Designing a minibinder against an Undibacterium histidine phosphatase family protein

The site on this histidine phosphatase family protein from Undibacterium poses a mixed chemical problem. Aromatic and aliphatic side chains lie among charged and polar groups, so a binder has to cover greasy surface without stranding charges that would otherwise be in water. The binding labels here rest on scoring predicted structures, so structures and outcomes alike are computed, not measured.

Target sequence: MSEQARRLWLVRHAQPLIDKGICYGHLDVPADHEATQQAAQLFANTLKIARSNNATSLNTQPILIYVSGLLRARQLADELLLAFSATDIVREVRLQTDLRLNEMNFGIWEGKPWSAIPKEALDQWSSEFAQHKFGGEESSQDVINRVQAAYQTSLELAQSSSSSDVIWITHAGVIRALNYVKKYATCVIERAEQWPQDAPGFGQWLCMDLTAITIK

Starting binder, 93 residues: DDEDELEEIFFKLVSEIDDDEDEFEDAEEELLEIINSLDDDNRKKGKKYYRKFKLIKKLFKKLPPSQKSSNFIVIIFLDEEELEDFVDELDDN

Predicted complex (target, then binder):
Amino acid sequence: MSEQARRLWLVRHAQPLIDKGICYGHLDVPADHEATQQAAQLFANTLKIARSNNATSLNTQPILIYVSGLLRARQLADELLLAFSATDIVREVRLQTDLRLNEMNFGIWEGKPWSAIPKEALDQWSSEFAQHKFGGEESSQDVINRVQAAYQTSLELAQSSSSSDVIWITHAGVIRALNYVKKYATCVIERAEQWPQDAPGFGQWLCMDLTAITIK
Amino acid sequence: DDEDELEEIFFKLVSEIDDDEDEFEDAEEELLEIINSLDDDNRKKGKKYYRKFKLIKKLFKKLPPSQKSSNFIVIIFLDEEELEDFVDELDDN
């Protein structure tokens, strides 16, 4: 067994409580309570099984959790901690908020239906996908850059604590941005078509190797 | 790789669709032919793109013709669940 078999679990918050079709980004909407409890329980069971099947995942090694500052993510973190306390998964869990795991900030468009956003704003975003600050606050490139930085921090802290499992409780945009960086070994993005399509559904997750990325 | 090729074809088909229902049917048939030609592992991935394409078809029937190309960026950025909510919002209005 490799002593460097570290995993990063990318957990998406449960169903947000917001009207259908609203652009919400980093708007601090809550998630459905029951869906959040179910997601936490399912993920805790998955992690328990995954750790029992991996000889490098010892009960004495801490699990590191980094959670978005947004309420819908913090709700899942709270429920997950309760689920961990009900099982013998690990003796120590270390949880920290990391604002770099927040969903993209859509600025002035947050709270509006996608259908109400002017065509000119959408055209400008499409034509300058990487650098344009859709809604005035954050660009796609800004998101990718902060997500790569958060990944590097997670790797360094997992190495220094001898942790085999790191959990991000976060959002689809963050997960897709990290998938991009991992797949192409670059933080440079140019066109919207490069933005990875695959993301977990609400209350679901992905797992990837937590290894160094050599940026080209 | 096969996933990259599937994504490129999906985006090409979506970007070429206007409000003509015959063109939606042609693009849908082409997508299905590609998916049916994939091996079993890649066919599962292709079915996810097919479900998203069906949502895009519904969305484009509800959007004004002048807004279809502009909403390409929204289609790319929203995942399947968010896109379904977008389509449902248009049904309510």
């Amino acid at each position: 067994m490799s002593e460097q078999a570290r995993r990063l679990w990318l957990v998406r918050h449960a169903q947000p409580l917001i009207d259908k079709g609203i652009c919400y980004g980093h708007l601090d909407v809550p998630a459905d309570h029951e869906a959040t409890q179910q997601a936490a329980q399912l993920f805790a069971n998955t992690l328990k099984i995954a750790r029992s099947n991996n000889a490098t995942s010892l009960n004495t090694q801490p699990i590191l959790i980094y959670v978005s500052g947004l309420l819908r993510a913090r709700q899942l973190a709270d429920e997950l901690l309760l689920a961990f306390s009900a099982t013998d998964i690990v003796r120590e869990v270390r949880l920290q908020t990391d604002l770099r795991l927040n969903e993209m900030n859509f600025g002035i468009w947050e709270g509006k239906p996608w259908s109400a956003i002017p065509k000119e704003a959408l055209d400008q975003w499409s034509s300058e996908f990487a650098q344009h600050k859709f809604g005035g606050e954050e660009s796609s490139q800004d998101v990718i850059n902060r997500v790569q930085a958060a990944y590097q921090t997670s790797l360094e802290l997992a190495q220094s604590s001898s942790s085999s499992d790191v959990i991000w409780i976060t959002h689809a945009g963050v997960i897709r941005a990290l998938n991009y960086v991992k797949k192409y070994a670059t933080c440079v993005i140019e066109r919207a078509e490069q933005w990875p399509q695959d993301a977990p559904g609400f209350g679901q997750w992905l797992c990837m190797d937590l290894t160094a990325i050599t940026i080209k | 790789d096969d996933e990259d090729e599937l994504e490129e074809i999906f985006f090409k088909l979506v970007s070429e669709i206007d409000d003509d229902e015959d063109e939606f049917e042609d693009a849908e048939e082409e997508l299905l032919e590609i998916i049916n030609s994939l091996d079993d592992d890649n066919r599962k991935k292709g079915k996810k793109y097919y479900r998203k394409f069906k949502l895009i078809k519904k969305l484009f029937k509800k959007l004004p013709p002048s807004q279809k190309s502009s909403n390409f960026i929204v289609i790319i950025f929203l995942d399947e669940e968010e896109l379904e909510d977008f389509v449902d919002e248009l049904d309510d209005n």

Each variant is built on and compared with the baseline, the best design up to that point.

1. With L78G and F86L, predicted affinity falls sharply. In the baseline, the binder's loop residue Leu78 and helix 5 residue Phe86 both rest against target Trp114, and Phe86 also meets Ser115. Shrinking both may leave that tryptophan poorly covered, but the variant cannot be placed reliably on the target, so its contacts are unknown.

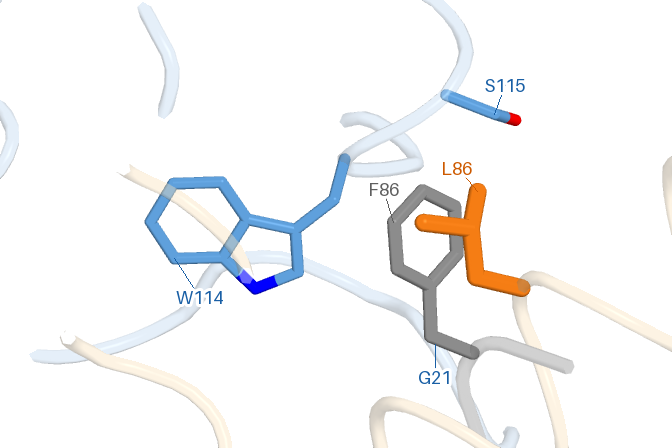
F86L near target Gly21, Trp114 and Ser115, with the old side chain gray, the new one orange and target residues blue. These views use one predicted model apiece and draw its polar contacts as dashes; the text counts only contacts that most of the models share.

2. The S70Y and E81W variant is a poorer predicted binder. On binder helix 4, Tyr70 lies against target Lys119 and Leu122 but lacks serine's hydrogen bond to Asp123. On helix 5, Trp81 touches target Gly201, whereas glutamate lay against Phe202 and hydrogen-bonded to its backbone. The added bulk apparently does not repay the lost contacts.

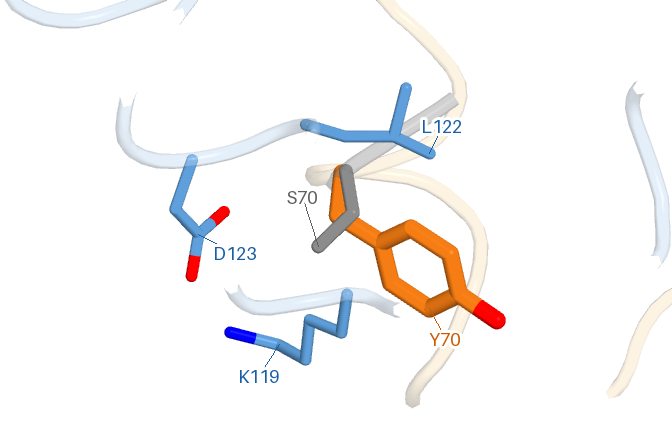
S70Y beside target Lys119, Leu122 and Asp123.

3. Together, S70V and E81K are predicted to destabilize the complex greatly. Binder Val70 has no hydroxyl and only grazes target Lys119 and Asp123. Lys81 still reaches target Phe202 but cannot accept a backbone hydrogen bond, and it reverses a charge in an acidic stretch of the binder that faces basic target residues. Either mutation could be responsible.

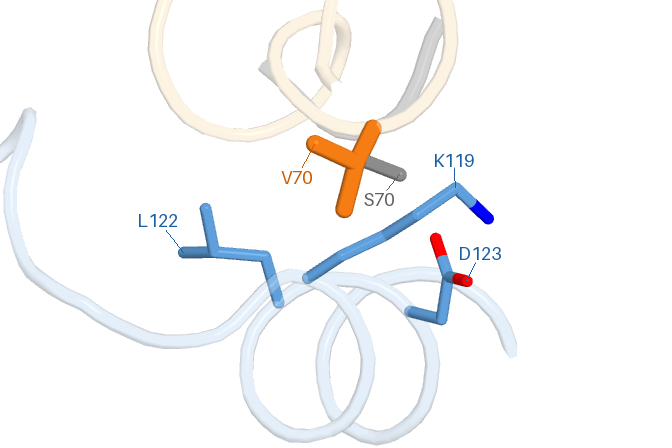
S70V with target Lys119, Leu122 and Asp123.

4. Combining S70G with E89I gives a much poorer predicted binder. Without a side chain, binder Gly70 hardly meets the target, and glycine may also loosen helix 4. On helix 5, Ile89 keeps target Lys20 but loses glutamate's contact with Gly21 and hydrogen bond to Ser115. A new salt bridge from binder Glu7 to target Lys183 does not compensate.

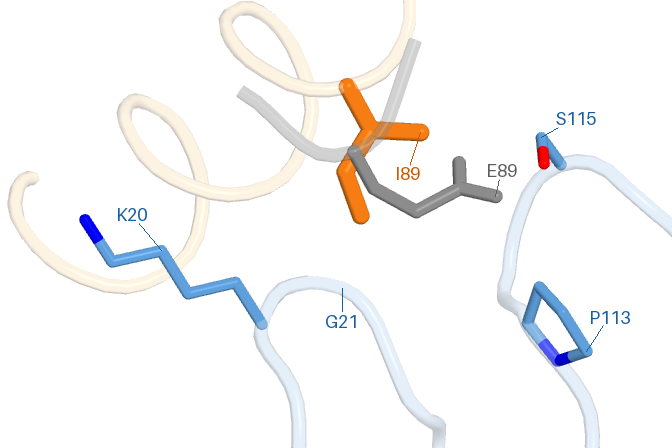
E89I among target Lys20, Gly21, Pro113 and Ser115.

5. A variant carrying I73F and D79Q is predicted to bind far worse. Binder Ile73, on helix 4, nestles among target Leu122, Trp125, Ser126 and Phe129. Phenylalanine exchanges Leu122 for Ala192, and binder Ile76 loses its backbone hydrogen bond to target Arg176, suggesting that the helix shifts. In the following loop, neutral Gln79 trades aspartate's salt bridge with target Arg12 for a hydrogen bond to the Gln197 backbone, although binder Glu81 now pairs with that arginine.

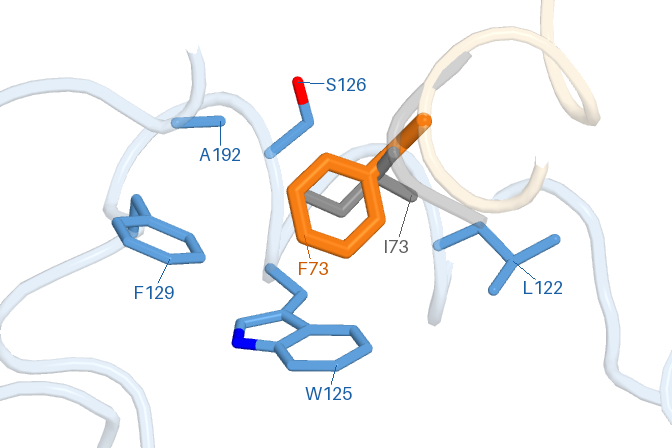
I73F with target Leu122, Trp125, Ser126, Phe129 and Ala192.

6. K52L with D79Y underperforms badly in silico. Leucine cannot make the hydrogen bond from Lys52, on binder helix 3, to target Gln197, and tyrosine cannot reproduce Asp79's salt bridge to target Arg12. No trustworthy binding arrangement emerges, so blaming these losses is only an inference.

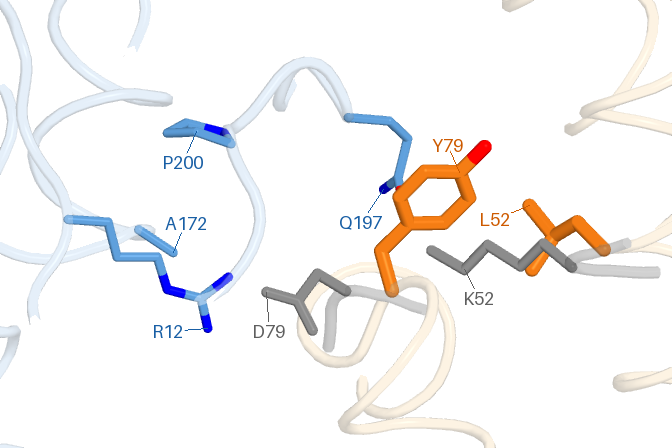
D79Y and K52L near target Arg12, Ala172, Gln197 and Pro200.

7. D1N and D88A leave predicted affinity essentially unchanged, and neither is kept. Both binder aspartates are peripheral: Asp1 at the N-terminus only brushes target Lys183, and Asp88 on helix 5 does the same at Lys20. Binder Asp85 now forms a salt bridge with Lys20, which may help explain the tolerance.

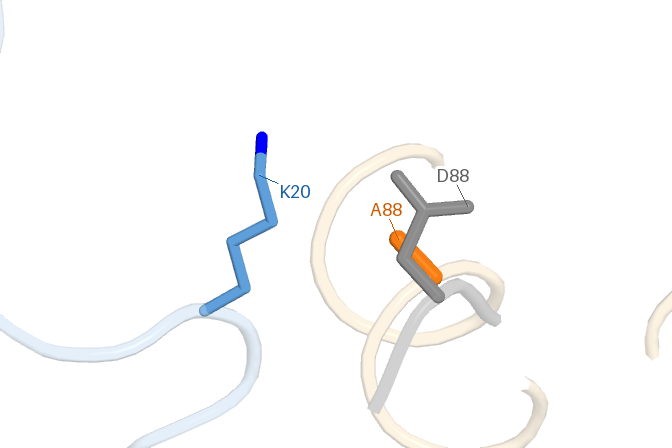
D88A beside target Lys20.

8. When F86W is paired with E89I, predicted affinity falls. Binder Trp86 keeps target Ser115 but, despite its size, loses Trp114, perhaps because the fused ring fits differently. Ile89 again touches only target Lys20, and the hydrogen bond from binder Ser70 to target Asp123 also disappears.

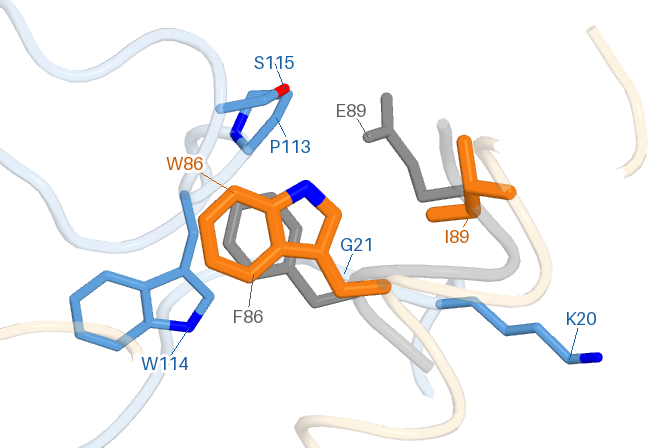
E89I and F86W with target Lys20, Gly21, Pro113, Trp114 and Ser115.

9. The Q67R and F86Y variant is a better predicted binder and becomes the baseline. On binder helix 4, Gln67 has no lasting target contact, whereas the longer arginine hydrogen-bonds to the backbone of target Ile117. Tyr86 preserves phenylalanine's contacts with target Trp114 and Ser115, consistent with a single ring suiting this spot. Credit cannot be divided between the mutations. The gain comes even though binder Ser70 loses its hydrogen bond to target Asp123 while gaining contact with Leu122.

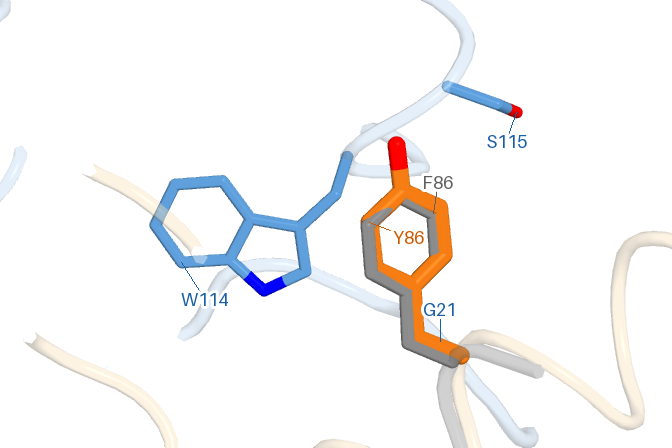
F86Y near target Gly21, Trp114 and Ser115.

10. Adding F11V and F77W is predicted to stabilize the complex, and both carry forward into a new baseline. At the end of binder helix 4, Trp77 retains target Met104, Trp125, Trp195 and the backbone hydrogen bond to Arg176, while exchanging Phe129 for Phe106 and Trp114. The indole plausibly fills this aromatic pocket more fully. On helix 1, the smaller Val11 still meets target Glu193 and Gln197, and nearby binder Glu7 gains a salt bridge to Lys183 and contact with Pro196, so either region could contribute.

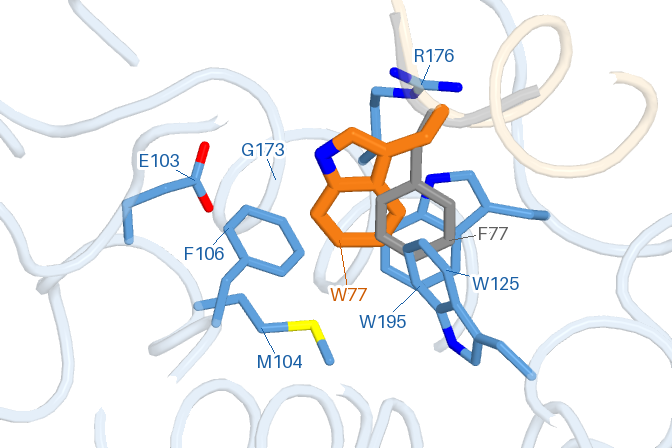
F77W among target Met104, Phe106, Trp125, Arg176 and Trp195.

11. E81L plus E82D is predicted to bind much worse. In the baseline, both helix 5 glutamates lie against target Phe202, with Glu81 hydrogen-bonding to its backbone and Glu82 forming a salt bridge with Arg12. Leucine removes one carboxylate and aspartate shortens the other's reach. These are plausible costs, but the modelled placement is too uncertain to confirm them.

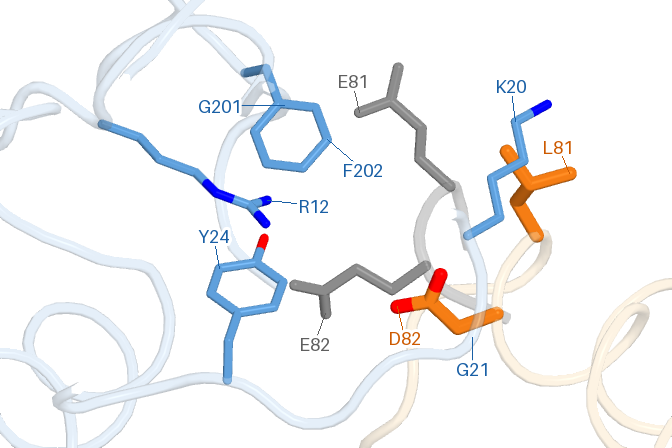
E82D and E81L near target Arg12, Lys20, Tyr24 and Phe202.

12. The S70Q and V74I variant underperforms in silico. Binder Gln70 keeps target Lys119 and Leu122 but lacks the Asp123 hydrogen bond, which Ser70 makes again in the current baseline. One helical turn away, Ile74 meets target Trp114 and Leu122 just as valine does. Both side chains are larger, so crowding is possible, though the contacts do not establish it.

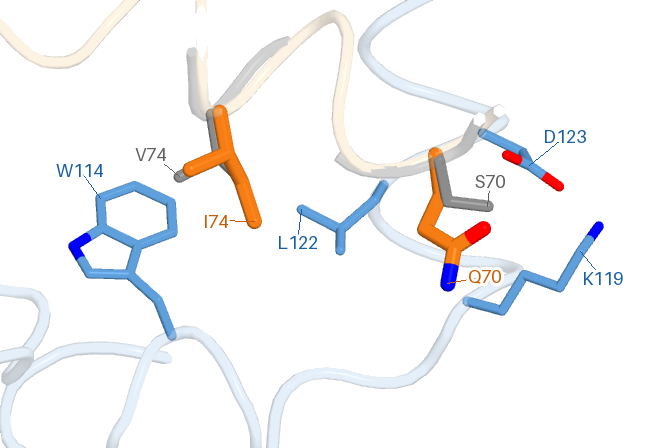
S70Q and V74I with target Trp114, Lys119, Leu122 and Asp123.

13. With I76L and E89Y, the design is predicted to bind about equally well, so the baseline stays. Binder Leu76 moves from target Trp195 to Ala192 but keeps its backbone hydrogen bonds to Arg176 and Gln197. Tyr89 loses the hydrogen bond to target Ser115 yet adds Gly21 and Pro113 to its Lys20 contact, coverage that isoleucine does not provide. This may offset losses elsewhere, including the hydrogen bonds from binder Ser70 and Glu81.

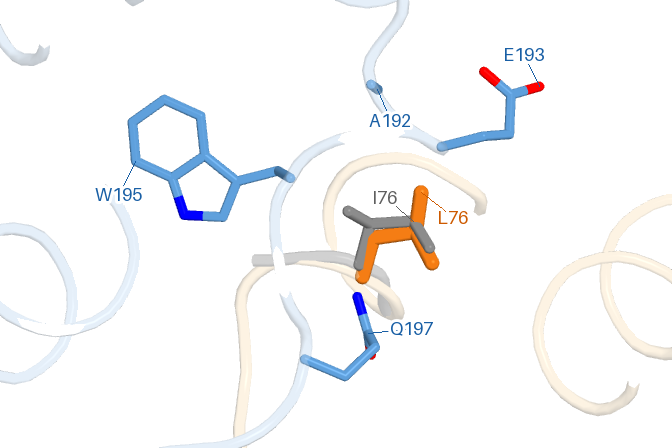
I76L beside target Ala192, Glu193, Trp195 and Gln197.

14. S70I and W77M are together predicted to destabilize the complex. Binder Ile70 makes no sustained target contact, although neighboring Asn71 takes over target Leu122 and Asp123. Met77 holds target Trp125 and Trp195 and gains Phe129, but gives up Met104, Phe106 and Trp114. A slim, flexible chain probably fills the pocket less well than a broad ring.

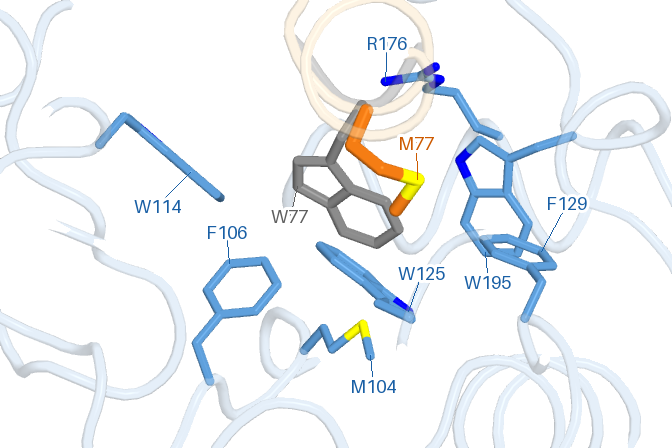
W77M among target Met104, Phe106, Trp114, Trp125, Phe129 and Trp195.

15. After S70K and L78G, predicted affinity drops steeply. Binder Lys70 hydrogen-bonds to the backbone of target Ser115 instead of to Asp123, and brings a positive charge near Lys119. Gly78 loses leucine's contact with target Trp114, as does binder Trp77, while binder Lys52 comes close to the like-charged target Arg176. Both variants containing L78G fare very poorly, though neither isolates it.

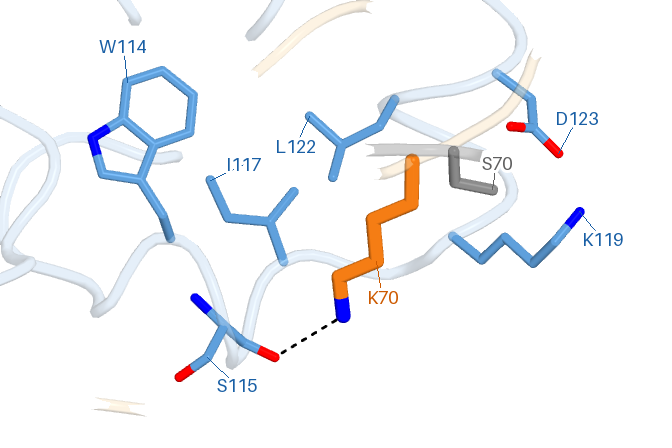
S70K near target Trp114, Ser115, Lys119, Leu122 and Asp123.

The best design is variant 10, which carries F11V, Q67R, F77W and F86Y. It is a far better predicted binder than the starting design, with a confidently modelled interface.

Final sequence: DDEDELEEIFVKLVSEIDDDEDEFEDAEEELLEIINSLDDDNRKKGKKYYRKFKLIKKLFKKLPPSRKSSNFIVIIWLDEEELEDYVDELDDN

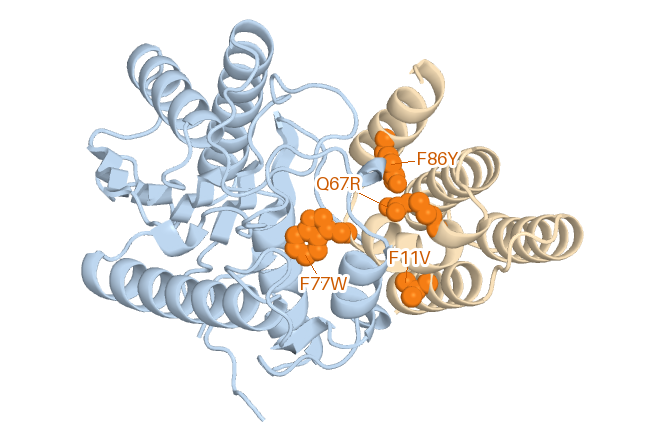
The final complex, with the target pale blue, the binder pale orange and side chains that differ from the start as orange spheres.

The predictions favor a hydrophobic core carried by binder helix 4 and the residues just after it. They favor tryptophan at 77 in the target's aromatic pocket, isoleucine at 73 against Leu122, Trp125 and Phe129, and Val74, Leu78 and a single aromatic ring at 86 around Trp114. Position 76 accepts isoleucine or leucine, with its backbone bonded to target Arg176 and Gln197.

Around that core, the models favor acidic Asp79 and Glu82 facing target Arg12, Glu81 at Phe202, Lys52 at Gln197 and Arg67 reaching the Ile117 backbone. Small, polar serine is preferred at 70: every variant replacing it is predicted to bind worse, although its Asp123 hydrogen bond is not indispensable. Positions 1 and 88 appear tolerant, and 89 accommodates glutamate or tyrosine.

The predictions argue against glycine at 78, isoleucine at 89, extra bulk at 73, a slimmer side chain at 77 and removal of the carboxylates at 79 and 81. Because every variant changes two residues, these position-by-position preferences remain inferences.